# Redesigning a nanobody against a DUF4274 protein

The target was a DUF4274 domain-containing protein from Bacillales, possibly one domain of a longer chain. Its binding site was mostly helical, with aromatic and aliphatic side chains among charged ones.

Target sequence: MDDILYDESEQKRCKKIKRLDSSVLLHAVVNGYNWDDGPEAMIVAFENPACATITLFDLYERMDADYWLEMDEEEIAESEERKRWRMLAMQLKEKLADE

Starting nanobody: QVQLVESGGGLVQAGGSLRLSCAASGSTSPIKHFGWYRQAPGKQRDFLAVINSGGNADYADSVKGRFTISRDNAKNTAYLQMNSLKVEDTAVYYCAALTSGPNTRLYWGQGTQVTVSS

Predicted structure:
Amino acid sequence: MDDILYDESEQKRCKKIKRLDSSVLLHAVVNGYNWDDGPEAMIVAFENPACATITLFDLYERMDADYWLEMDEEEIAESEERKRWRMLAMQLKEKLADE
Amino acid sequence: QVQLVESGGGLVQAGGSLRLSCAASGSTSPIKHFGWYRQAPGKQRDFLAVINSGGNADYADSVKGRFTISRDNAKNTAYLQMNSLKVEDTAVYYCAALTSGPNTRLYWGQGTQVTVSS
Repeated sequence: MDDILYDESEQKRCKKIKRLDSSVLLHAVVNGYNWDDGPEAMIVAFENPACATITLFDLYERMDADYWLEMDEEEIAESEERKRWRMLAMQLKEKLADE
Repeated sequence: QVQLVESGGGLVQAGGSLRLSCAASGSTSPIKHFGWYRQAPGKQRDFLAVINSGGNADYADSVKGRFTISRDNAKNTAYLQMNSLKVEDTAVYYCAALTSGPNTRLYWGQGTQVTVSS
């Protein structure tokens, strides 16, 4: 029973993040994220209107956006997950350039 | 290659103030964002503040109202004014800088120690 209650799916995690209306809580989610869980939850966090500049800057650092931006195109193309990480890194770069 | 050098750390009594500096050199592109982090022994690194090239700043809740980030674009330098210091502010303080343009990259300073005694 306890393992089932904590066996949270990616979809449930993304729904919770999308509903956050607190920049402080959203930053705490980014700060505590398990990076083995893939890019989707962090894409949802980035898209949340409550995501402040301090959270965007910290996300750039914690996800190692430089790594994804510098990876060659052949390596990115090897998986959908890599494409999604690169896409997030590019969007972060563009948003931070505007901020 | 951008190089960041922090200075201004040291020993201060609780309730006191310090001003940290982060001088950036070697950039062929403007520094878009400066950020300040800190890390105490055995603790996770904390993000404290960020400032863009236009001077707009944002802060972590833990330091809001006590810490002020600023920058001097002509000197390519960021500052962290730290007031009402507490013992729990004791840490190594790191400057980070994000460049802009096609060579966007995040750079780190070496850190400066701040020790707050009671």

Residues are numbered sequentially along each chain, not by an antibody scheme. All structures and binding effects here were computed, and none was measured. Each design was built on the best one so far, called the template.

## Design 1: L98Y

The binder's L98, in CDR3, rested against target Y60 and L96. The L98Y variant was predicted to bind far less strongly than the template, here the starting nanobody. It could not be placed reliably on the target, perhaps because tyrosine was too bulky for the space. The change was dropped.

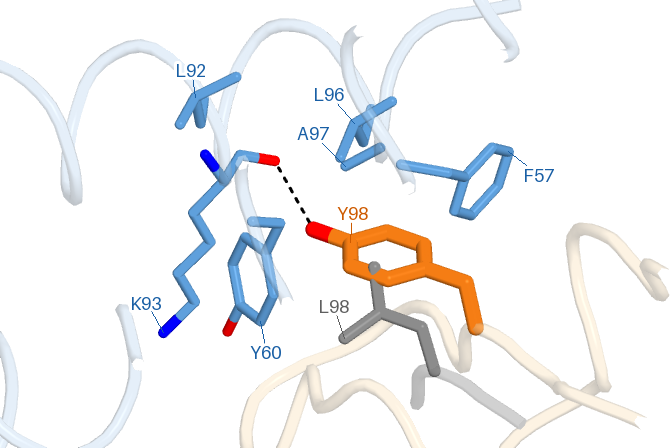
L98Y near target F57, Y60 and L96, with the old side chain in gray, the new one in orange and target residues in blue. Only one of the repeated predictions is pictured each time, with dashes for its possible hydrogen bonds; the text goes by what most predictions agree on, which may be fewer bonds.

## Design 2: H33Y

In CDR1, H33 touched target F57, L96 and E99 and hydrogen-bonded to the L96 backbone. The computed binding call for H33Y was a loss. Tyrosine kept the hydrogen bond and reached target T53, but left E99. Its hydroxyl-tipped ring may have been too long to sit well, and the template stood.

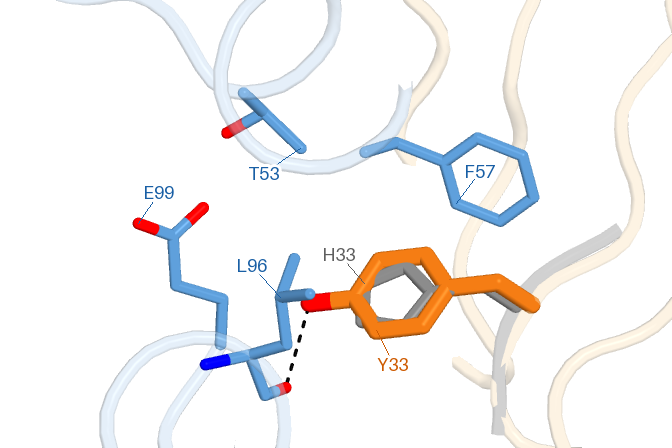
H33Y with target T53, F57, L96 and E99.

## Design 3: G35T and N52S

The binder's G35 only grazed target F57, while N52 in CDR2 lay against target E99 and hydrogen-bonded to its backbone. Together, G35T and N52S made the nanobody bind far worse in the model. No dependable complex emerged. Branched threonine may have crowded F57, or serine may have fallen short of E99. Neither change was kept.

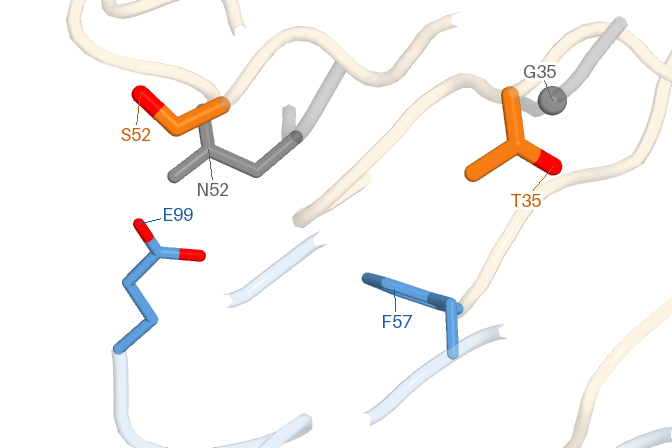
G35T and N52S with target F57 and E99.

## Design 4: D58Q and L106E

The binder's D58 touched target I54. Its L106 lay against target F57, Y60 and E61, with a backbone hydrogen bond to D66. Versus the template, the D58Q/L106E variant was probably a much weaker binder. Its placement was uncertain. A carboxylate beside aromatic rings and acidic E61 plausibly hurt, though D58Q could also have contributed. Both were discarded.

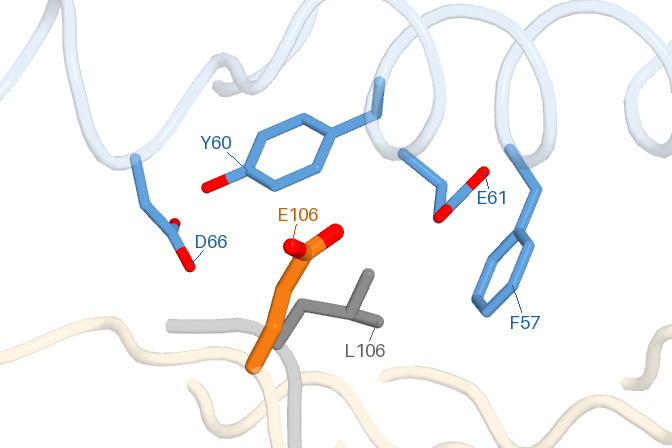
L106E, overlaid on the earlier design's pose, with target F57, Y60, E61 and D66.

## Design 5: S100I

S100 in CDR3 had no consistent contact with the target. S100I was predicted to strengthen binding. Isoleucine settled against target L96 and A97, probably covering nonpolar surface that the small, polar serine had left unused. This design became the template.

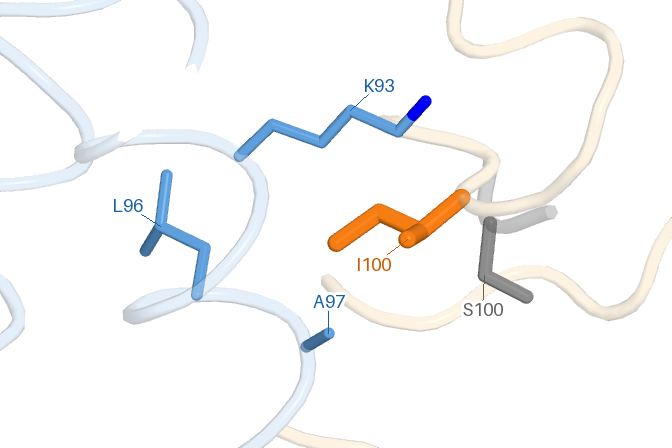
S100I with target K93, L96 and A97.

## Design 6: L106Y

The binder's L106 sat against target F57, Y60 and E61, its backbone bonded to D66. The L106Y variant was expected to bind less strongly than the template.

Tyrosine kept those contacts, but the surroundings shifted. Binder Y37 lost target F57 and its hydrogen bond to target D58, and binder F47 traded I54 for E61. The binder's own D58 gained hydrogen bonds to the target backbone at T53 and I54. The larger ring seemed to displace the nanobody, so leucine stayed.

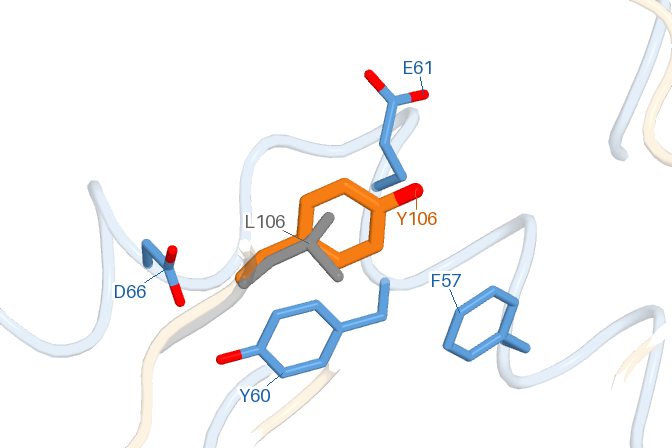
L106Y with target F57, Y60, E61 and D66.

## Design 7: H33F and G35S

The binder's H33 contacted target F57, L96 and E99 and bonded to the L96 backbone, while G35 just brushed F57. The predicted call for H33F with G35S was a gain.

Phenylalanine gave up the hydrogen bond but kept the other contacts and added target T53, and serine now met F57. Elsewhere, binder V50, A96 and L98 lost target T53, F57 and L96, respectively. A nonpolar ring and a small gap-filling side chain may have fitted better around F57, but the credit could not be divided. Both entered the template.

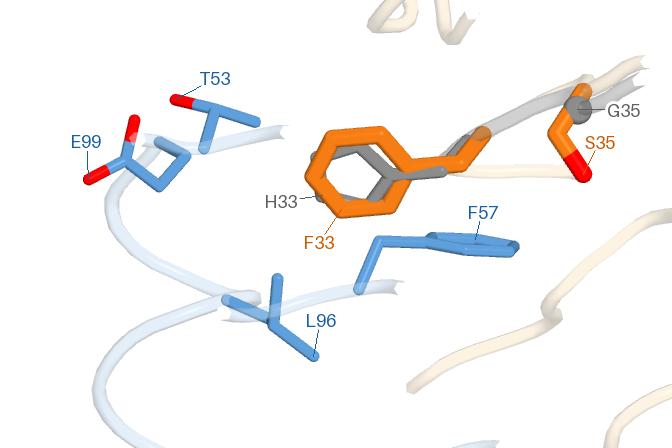
H33F and G35S with target T53, F57, L96 and E99.

## Design 8: V50L

V50 in CDR2 now touched target I54 and F57. In the model, V50L made the nanobody bind better. Leucine held both and reached target T53, although binder F47 lost F57. The longer aliphatic chain probably filled this space more completely, and it joined the template.

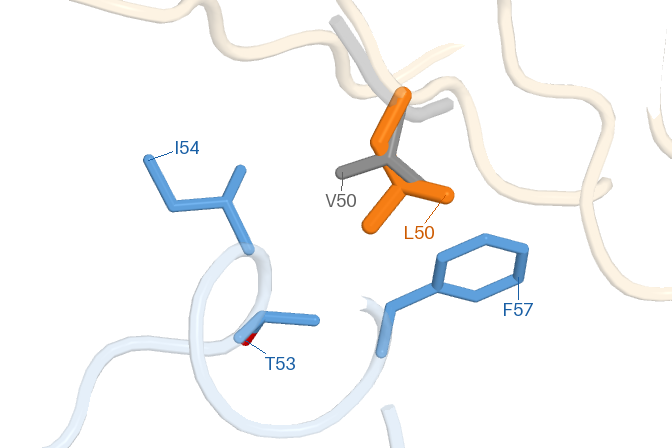
V50L with target T53, I54 and F57.

## Design 9: L50R

The binder's L50 nestled against target T53, I54 and F57. Versus the template, L50R was predicted to be a far weaker binder. The model found no convincing arrangement, likely because a long, charged side chain was costly to bury on this largely nonpolar patch. Leucine was retained.

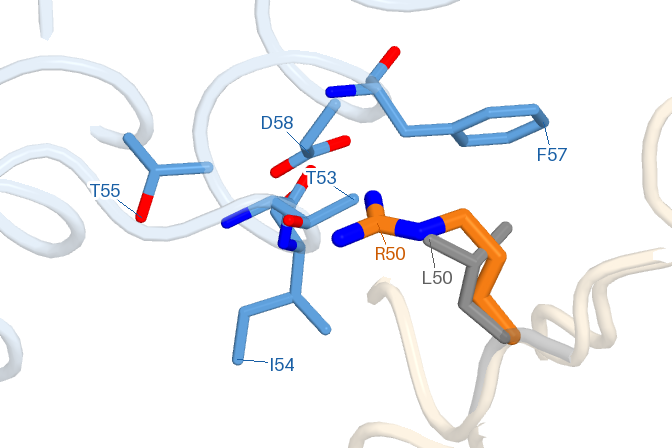
L50R, overlaid on the earlier design's pose, with target T53, I54, F57 and D58.

## Design 10: D58V

The binder's D58, in CDR2, leaned on target I54. D58V greatly weakened predicted binding. Valine still touched I54, but binder F47 lost target H27 and D58, and binder L50 lost I54. Aspartate may have helped position those neighbours, though the contacts did not show how. The change was dropped.

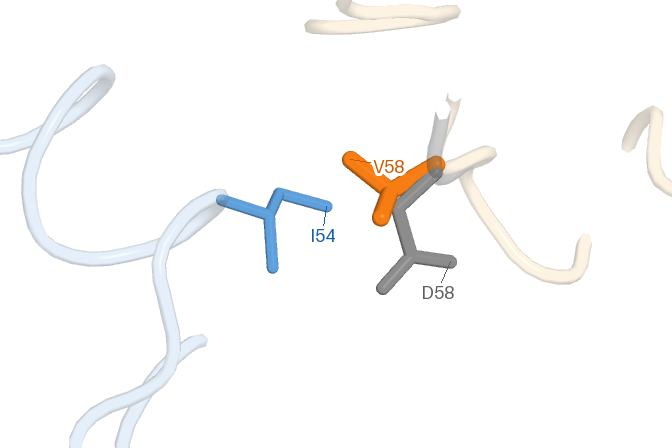
The binder's D58V change with target I54.

## Design 11: L50F

The binder's L50 spanned target T53, I54 and F57. The L50F variant was computed to bind far less strongly than the template.

Phenylalanine kept T53 and I54 but lost F57, which binder F47 picked up. Binder L106 also lost F57, F33 lost T53, and Q44 lost a hydrogen bond to target N31. The rigid ring was probably too large despite being hydrophobic, and the template stood.

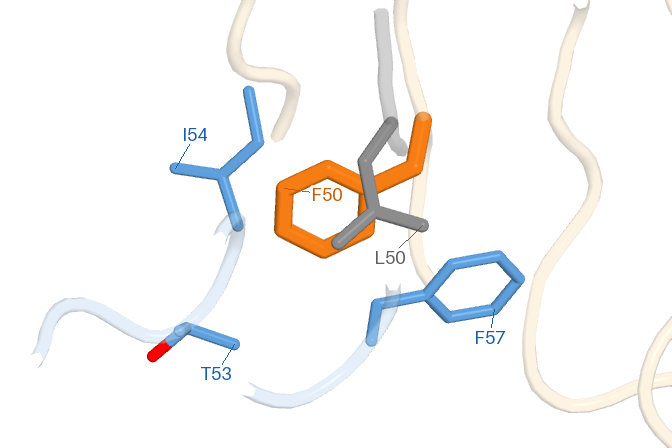
L50F with target T53, I54 and F57.

## Design 12: K32Y and N52Y

The binder's K32 touched target A97 and hydrogen-bonded to its backbone, while N52 bonded to the backbone of target E99. The predicted call for K32Y with N52Y was a large loss. No trustworthy complex formed. The rings may have disrupted hydrogen bonding to the target's C-terminal end, but either could have been responsible. Neither was kept.

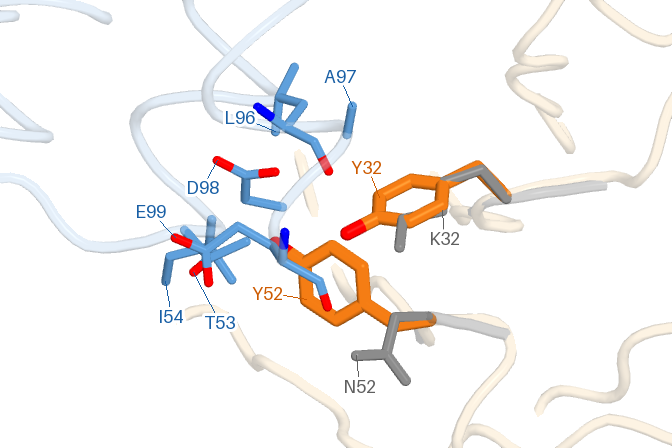
K32Y and N52Y, overlaid on the earlier design's pose, with target residues including L96, A97 and E99.

## Design 13: S35D

The binder's S35 sat against target F57. S35D was predicted to make the nanobody bind far worse. Its position on the target became uncertain, plausibly because a larger, charged group was pressed against an aromatic ring with little access to water. Serine stayed.

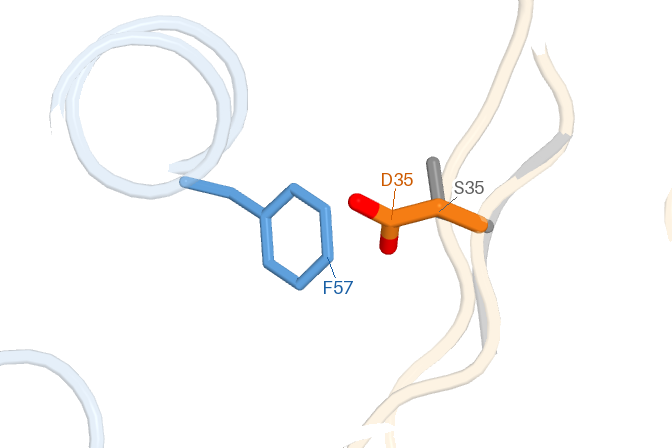
S35D, overlaid on the earlier design's pose, with target F57.

## Design 14: F33S and L50V

The binder's F33 covered target T53, F57, L96 and E99, and L50 touched T53, I54 and F57. Versus the template, the F33S/L50V variant was probably a far weaker binder. It had no reliable placement. Design 7 differed from it only at position 33 and had formed a complex, which pointed to the missing ring as the main cause. Both changes were dropped.

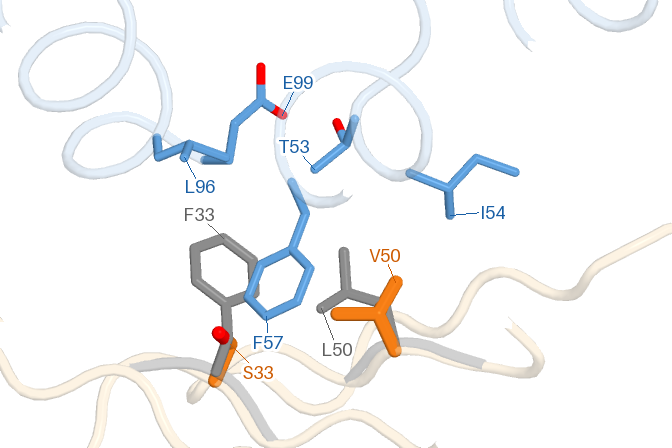
F33S and L50V, overlaid on the earlier design's pose, with target T53, I54, F57, L96 and E99.

## Design 15: L98I

The binder's L98 now lay against target F57 and Y60. L98I sharply weakened computed binding. Isoleucine touched the same residues, while binder L106 gained Y60 and binder F47 lost H27. These small shifts did not explain so large a loss, though branching next to the backbone may have strained CDR3. Leucine remained.

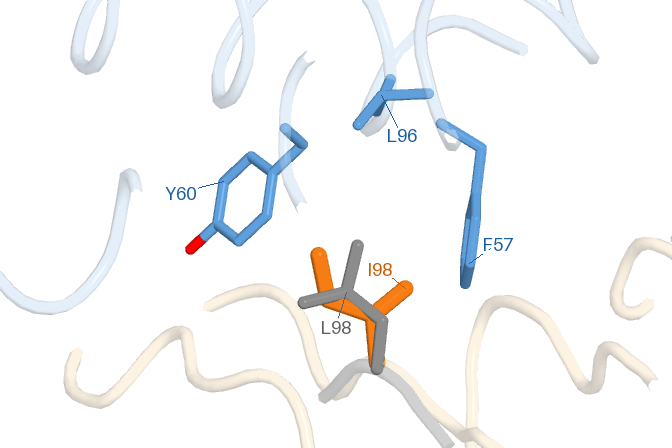
L98I with target F57, Y60 and L96.

## Design 16: R105H

R105 in CDR3 formed a salt bridge with target E70. The R105H variant was predicted to bind about as strongly as the template. Histidine hydrogen-bonded to target D66 and E70 and rested against D66, while binder L106 gained Y60. These contacts may have offset the lost salt bridge. The change was not carried forward.

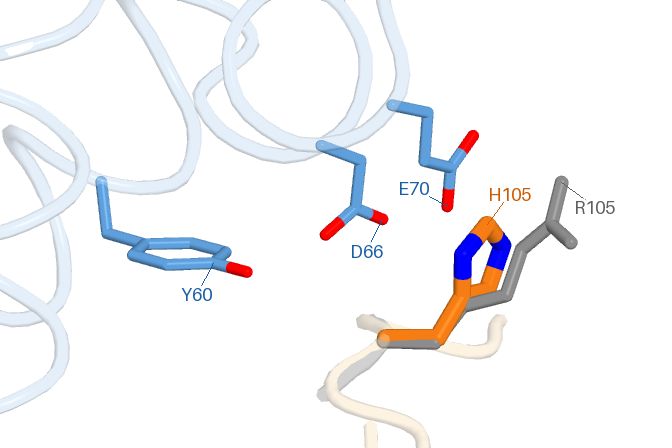
R105H with target Y60, D66 and E70.

## The resulting nanobody

Design 8 was the best overall, carrying H33F, G35S, V50L and S100I. It was predicted to bind far better than the starting nanobody, with a confidently modelled interface.

Final sequence: QVQLVESGGGLVQAGGSLRLSCAASGSTSPIKFFSWYRQAPGKQRDFLALINSGGNADYADSVKGRFTISRDNAKNTAYLQMNSLKVEDTAVYYCAALTIGPNTRLYWGQGTQVTVSS

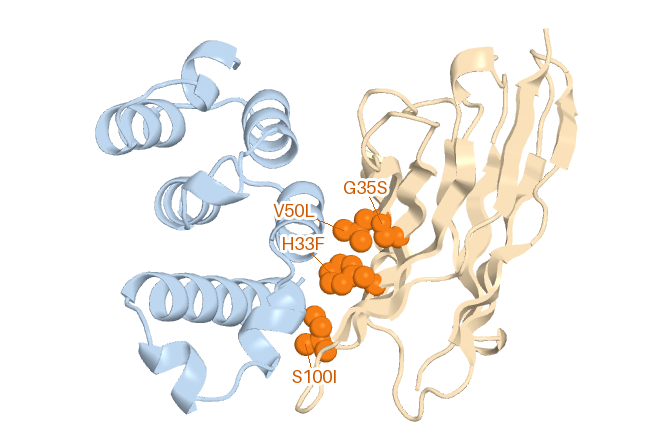
The final complex, with the target in pale blue, the binder in pale orange and side chains differing from the start as orange spheres.

## What this target wants from a binder

The predictions favored a snug, uncharged fit around target F57, supplied by binder F33, S35, Y37, L50, L98 and L106. Leucine was preferred at 50, 98 and 106, where larger aromatic rings fared worse, as did isoleucine at 98. Phenylalanine at 33 with small serine at 35 worked as a pair, and isoleucine at 100 extended the nonpolar contact to target L96 and A97.

Polar contacts surrounded this core. Binder K32 and N52 bonded to the target's C-terminal backbone, Y37 to target D58, Q44 to N31, and R45 paired with E61. Binder position 105 accepted arginine or histidine facing target E70.

The predictions argued against charge at binder positions 35 and 50, and probably 106, and against serine or tyrosine at 33. They also favored keeping the binder's K32, N52 and D58, although only D58 was changed on its own.